Side-chain variants of a minibinder against a DUF4158 domain-containing protein

The target is a DUF4158 domain-containing protein from Streptomycetaceae.

Target sequence: MRQEWSPEDVVACWTLVDGDWDLVANKTGPTRLGFSLVLKFFELEGRFPESIEEIPQEAVEYVAVLVKVLAGDFAGYSLTGRTAEYHRAQIREA

Starting minibinder sequence: SPYAILKNPGVQDDLDLFRASVRDIKAEGENIERRVKLLFLITVDVIKEFNGLSKKQVDAVIEELNKIIKEEGLDLSFSYN

Computed backbone of the complex, before any changes:
């Protein structure tokens, strides 16, 4: 994933659309932000991110505003563990 | 009045988030102007699109966001196109 994004490219690629919002609806707080970012990353790349650092900071900041969460809360989302495994299963099935 | 939109609870939540995010950017201390500018532009877009705002209502939101920036101790002000 490239690391420099113009505002136009961030909006074009990282906006949650109708189906995305259905999946996000039952998530709250930091898991809502983490899930949304992993979901959009998967839609763009066809794979899951291997580390939090793969997700561009501009995308984190934009999606945080969309889902009404502080961008800094993403640092607390673990890509390893049961929550992340559940999220990945939901995203693959969608 | 175009300022009435600022009393909408959803808009108030967005304004509260903006303030908290500006505070966090200021505390981190890196790329403050660039990051607050991006946050400003994104926040205006989100509030405008989620609420279907008129131009005058968007101008009221812009004014409030710039006021919040000053209140958080930053000598910055942005415009929106």
């Amino acid at each position: 994933m490239r690391q420099e994004w113009s505002p136009e490219d961030v909006v074009a690629c990282w906006t949650l659309v109708d189906g995305d919002w259905d999946l996000v609806a039952n998530k709250t707080g930091p898991t809502r932000l983490g899930f949304s970012l992993v979901l959009k990353f998967f839609e763009l790349e066809g794979r899951f991110p291997e580390s939090i650092e793969e997700i561009p900071q501009e995308a984190v900041e934009y999606v945080a505003v969309l889902v009404k969460v502080l961008a800094g809360d993403f640092a607390g989302y673990s890509l390893t563990g049961r929550t992340a495994e559940y999220h990945r299963a939901q995203i693959r099935e969608a | 009045s175009p300022y009435a939109i600022l009393k909408n609870p959803g808009v108030q939540d967005d304004l509260d988030l903006f303030r908290a995010s500006v505070r966090d950017i200021k505390a981190e201390g890196e790329n403050i102007e660039r990051r607050v500018k991006l946050l400003f532009l994104i926040t205006v877009d989100v509030i405008k699109e989620f609420n279907g705002l008129s131009k005058k209502q968007v101008d009221a939101v812009i004014e409030e966001l710039n006021k919040i920036i000053k209140e958080e101790g930053l000598d910055l002000s942005f415009s929106y196109n």

All structures described here, and every gain, loss or tie in binding, are computed rather than measured.

The first design makes the swap L39E in binder helix 3, where leucine only grazes target V65. The variant is predicted to bind far worse than the start, which remains the running best. No reliable bound arrangement emerges, possibly because a charge is costly beside a nonpolar surface.

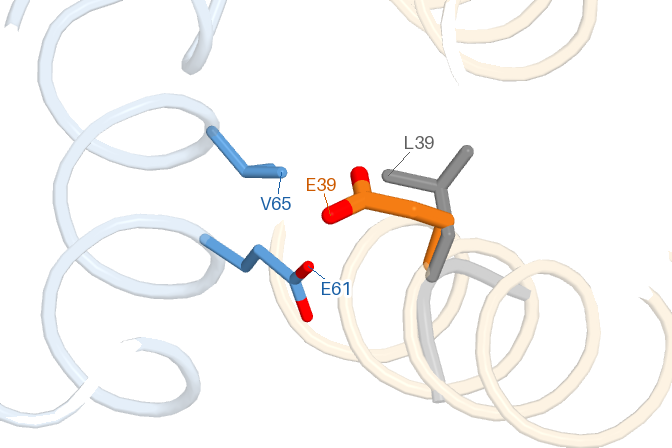
L39E is overlaid on the starting pose near target E61 and V65, with the old side chain gray, the new one orange and target residues blue. Each close-up shows one of several predicted models, with close polar atoms joined by dashes; a bond that most other predictions lack is treated as absent in the text.

R35Y, also in helix 3, replaces an arginine that forms a salt bridge with target E61. With it, the binder is expected to bind much less tightly, and the swap is dropped. The complex cannot be placed with confidence, but losing the charge pair is a plausible cause.

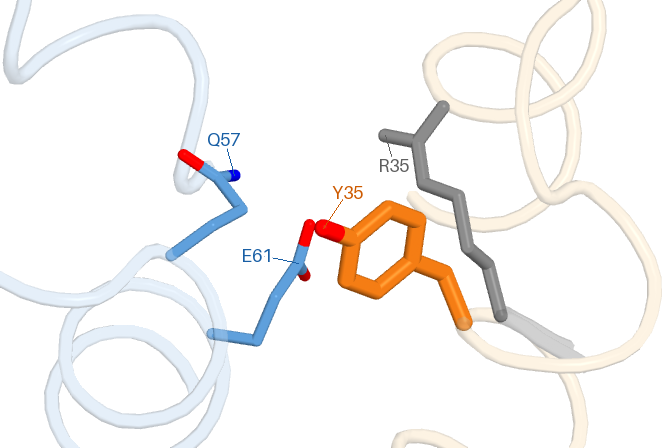
R35Y is shown with target Q57 and E61.

V46E changes a helix 3 valine that rests against target V65. The prediction is that it greatly weakens binding, so the start stands. There is again no dependable pose; a carboxylate probably makes a poor partner for the hydrophobic V65.

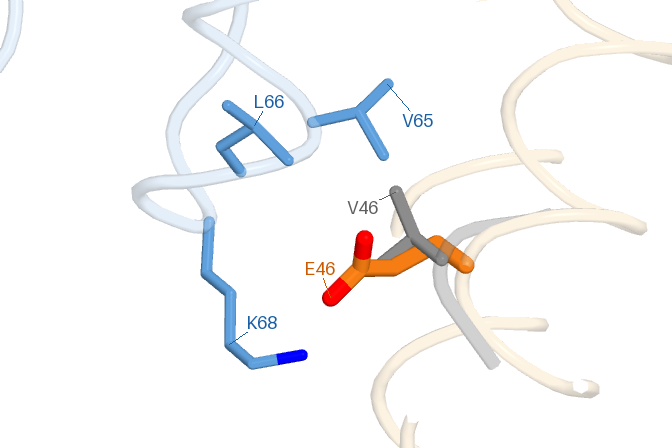
V46E is shown beside target V65, L66 and K68.

Further along helix 3, F50E replaces a phenylalanine lying against target K68. As a result, predicted affinity increases, and this design becomes the running best. E50 forms a salt bridge with K68, although the benefit may come more generally from putting a polar side chain in place of an aromatic ring.

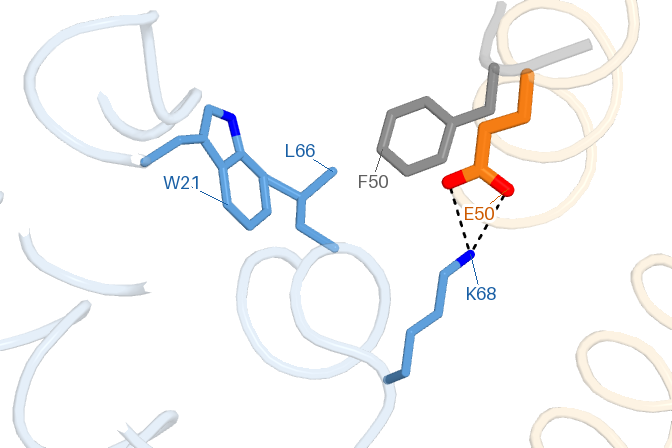
F50E is shown with target W21, L66 and K68.

On that background, T43Y enlarges a helix 3 threonine that just brushes target V65. The variant is predicted to bind about equally well and is not kept. Tyrosine sits more fully against V65, but the added contact apparently brings little.

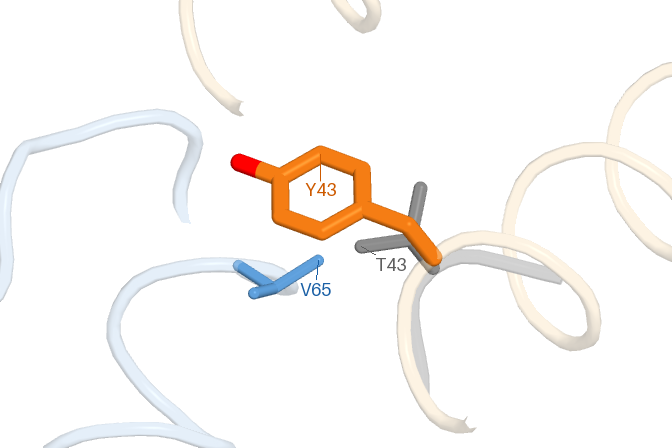
T43Y is shown next to target V65.

V46I adds a carbon to the binder valine that meets target V65. With it, the modelled binder holds the target about as tightly, leaving the running best unchanged. Isoleucine reaches target L66 as well as V65, suggesting that nonpolar character matters more here than a little extra bulk.

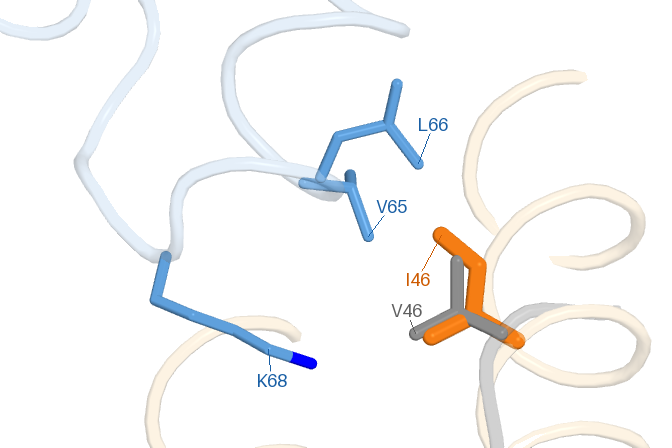
V46I is shown with target V65, L66 and K68.

The next design applies R35Y to the F50E background, where the arginine both lies against target E61 and pairs with its charge. The swap is predicted to weaken binding sharply and is set aside. Tyrosine instead touches target Q57 and E58, and a neutral ring seems unable to substitute for a positive charge on this acidic patch.

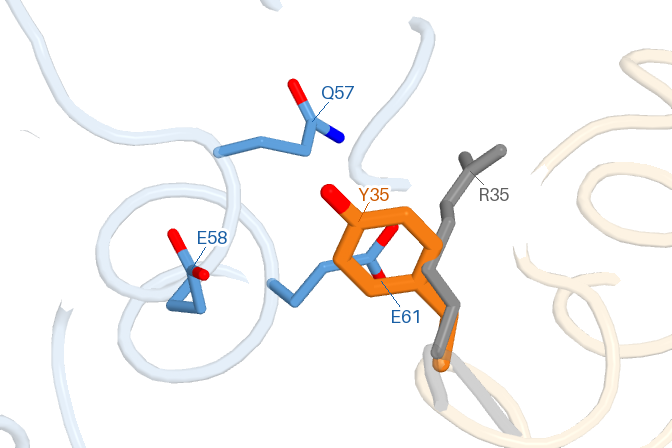
R35Y is shown near target Q57, E58 and E61.

In binder helix 2, D24E lengthens an aspartate that has only slight contact with target L70. Computed affinity rises, and the swap joins F50E in the running best. E24 forms a hydrogen bond to the backbone of target G72. Since the charge is unchanged, the extra methylene probably supplies the reach this bond needs.

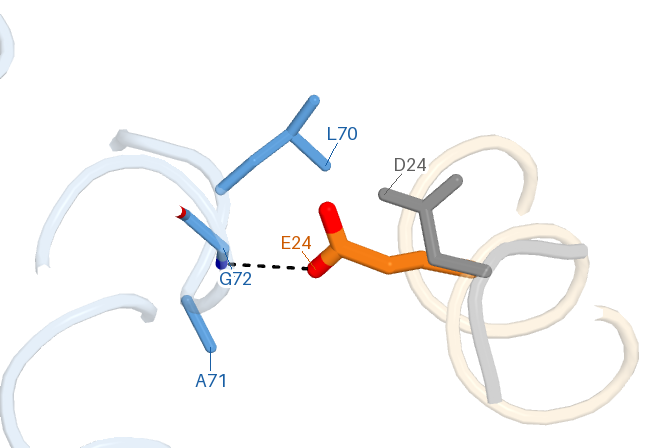
D24E is shown with target L70, A71 and G72.

D45H replaces a helix 3 aspartate that has no lasting contact with the target. The variant is predicted to bind better and is carried forward. H45 settles against target V11, while binder L38 and I42 both gain contact with target E61. The ring likely suits valine better than a carboxylate does, and removing a negative charge may also ease the approach to an acidic surface.

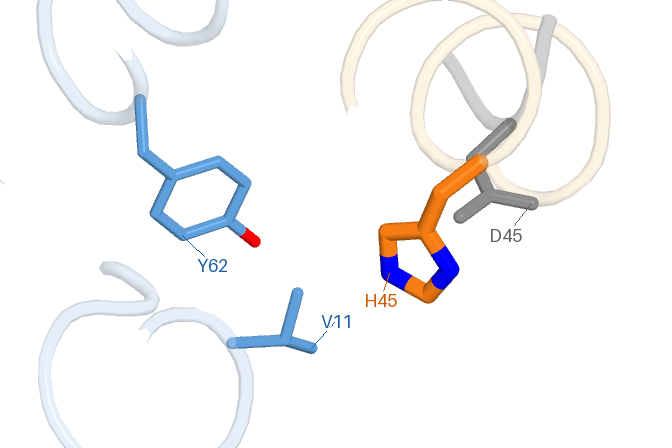
D45H is shown beside target V11 and Y62.

L38F alters a helix 3 leucine now lodged against target P7, E58 and E61. With it, the binder is expected to bind more tightly, giving a new running best. Phenylalanine keeps these neighbors and adds target V10, so the broader ring plausibly fills the space between the target's helices more completely.

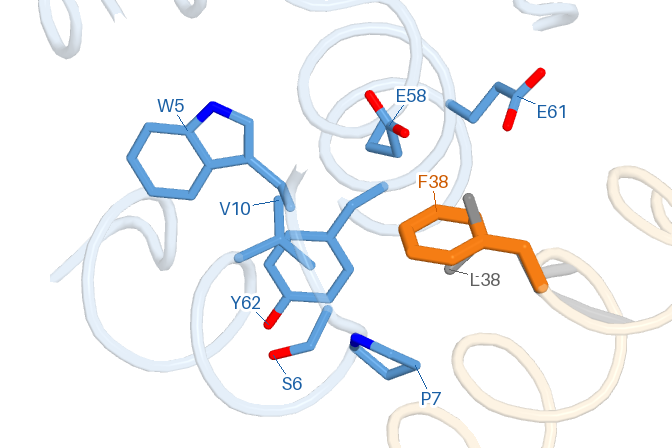
L38F is shown among target residues including P7, V10, E58 and E61.

I42V shortens a helix 3 isoleucine in contact with target E61, Y62 and V65. The prediction is that binding stays much the same, and isoleucine is retained. Valine touches only Y62, which suggests that the other contacts from this position are dispensable.

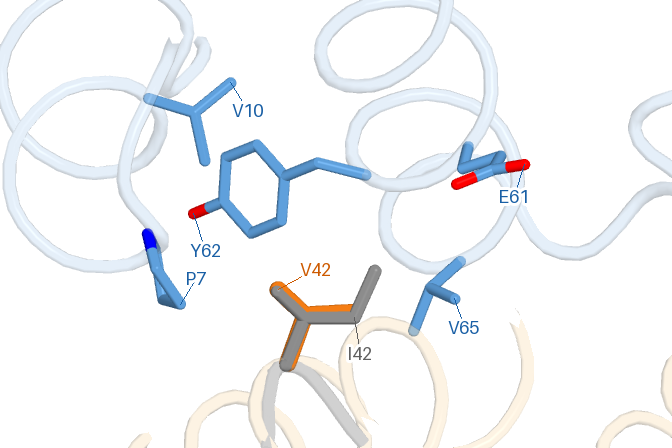
I42V is shown with target P7, V10, E61, Y62 and V65.

F38Y adds a hydroxyl to the binder ring that meets target P7, V10, E58 and E61. Predicted affinity holds, and phenylalanine stays. Tyrosine loses V10 but forms a hydrogen bond to the E58 backbone; elsewhere, binder V46 gains target L66 and binder L41 loses target P7. These changes may offset one another, with either aromatic ring filling the site adequately.

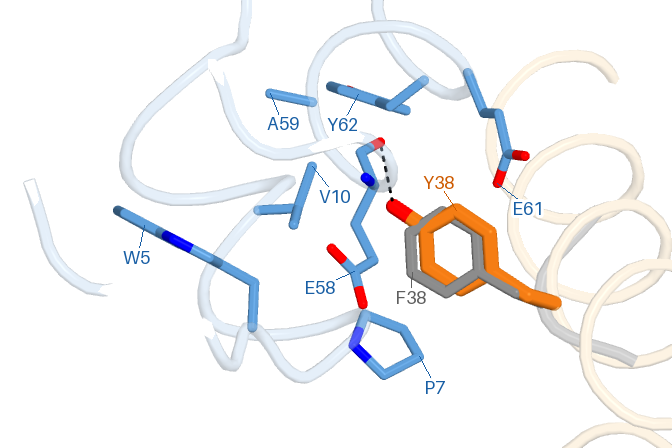
F38Y is shown among target residues including P7, V10, E58 and E61.

G10A adds a methyl group at a helix 2 position without persistent target contact. The variant is predicted to bind about equally and is not adopted. Alanine makes no stable contact either, and its greater preference for helices seems to add little.

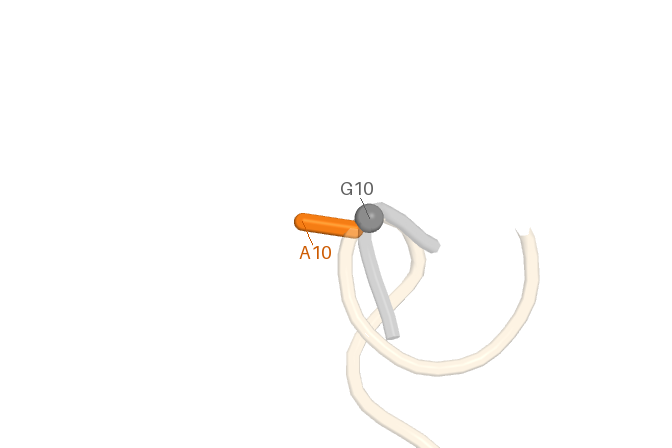
G10A is shown with no target residue close enough to draw.

I42K introduces a charge where the binder's isoleucine meets target E61, Y62 and V65. With it, the modelled binder attaches about as tightly, so the running best stands. Lysine lies against target V11 and Y62, and binder F38 trades target V10, E58 and E61 for Y62. Binder E24 also picks up target L70, while binder E28 comes near the like charge of target E61. The interface seems to adjust around lysine, whose hydrocarbon stem may partly stand in for isoleucine.

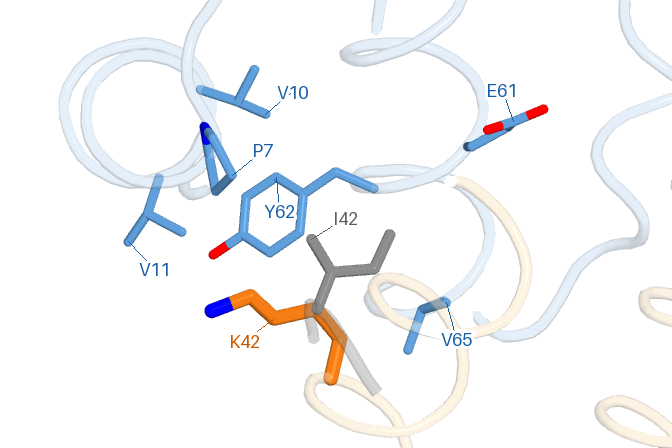
I42K is shown with target residues including V11, E61, Y62 and V65.

E50D shortens the binder glutamate paired with target K68. The swap is expected to leave binding essentially unchanged, and glutamate remains. Aspartate preserves the salt bridge, perhaps because the flexible lysine accommodates either length.

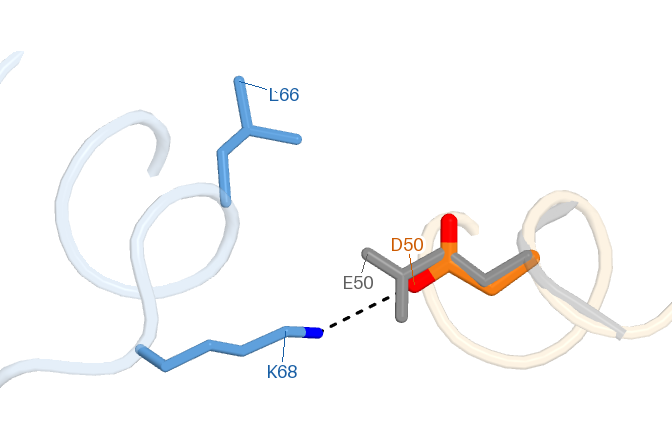
E50D is shown beside target L66 and K68.

E50R reverses the charge of that same partner of target K68. Computed affinity holds, and the swap is not carried forward. Arginine sits near the positive K68 but forms a hydrogen bond to the backbone of target L66. Binder G10 also gains a backbone hydrogen bond to K68, and binder V46 reaches L66. These contacts may compensate, and the tie suggests that the salt bridge at position 50 is not essential.

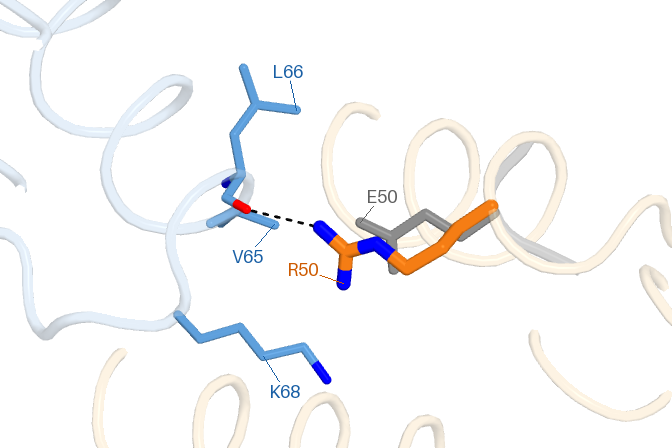
E50R is shown with target V65, L66 and K68.

R34E reverses a helix 3 charge that forms a salt bridge with target E58. The variant is predicted to bind about equally well, and arginine is kept. E34 has no sustained target contact. The contacts do not explain why losing this bridge costs so little.

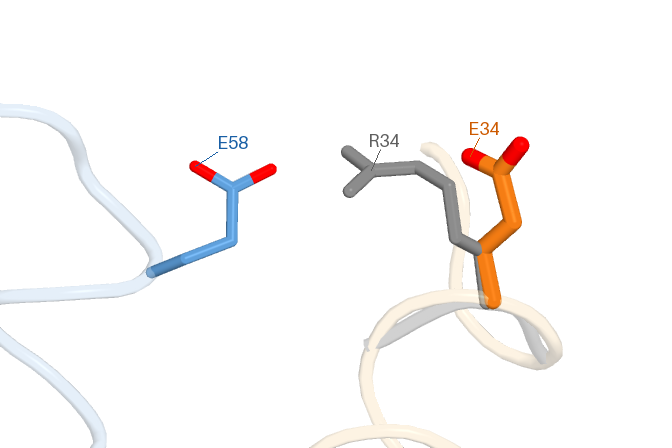
R34E is shown with target E58.

The best design overall is D24E+L38F+D45H+F50E. It is predicted to bind far better than the start, and its interface is modelled with confidence.

Final sequence: SPYAILKNPGVQDDLDLFRASVREIKAEGENIERRVKFLFLITVHVIKEENGLSKKQVDAVIEELNKIIKEEGLDLSFSYN

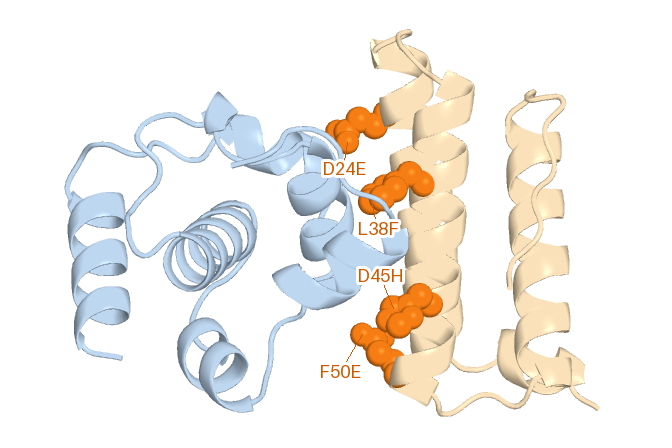
The final complex is shown with the target pale blue, the binder pale orange and the side chains from D24E+L38F+D45H+F50E as orange spheres.

The predictions favor a binder whose helix 3 covers the target surface from P7 and V11 across to E61 and V65. On that helix they favor arginine at 35 to pair with target E61, phenylalanine or tyrosine at 38 against target P7, histidine over aspartate at 45 against target V11, and valine or isoleucine at 46 against target V65. Position 50 does better with a charged side chain, of either sign, than with phenylalanine. Helix 2 completes the interface, with glutamate preferred at 24 to reach the backbone of target G72. Binder D14 pairs with target K68 and binder L17 lies along target K68 to L70, though neither is varied.

Binder positions 10, 34, 42 and 43 tolerate the swaps tried, so a contact gained or lost need not shift predicted affinity. The changes the predictions warn against are glutamate at binder position 39 or 46, beside the nonpolar target V65, and tyrosine in place of the arginine at 35.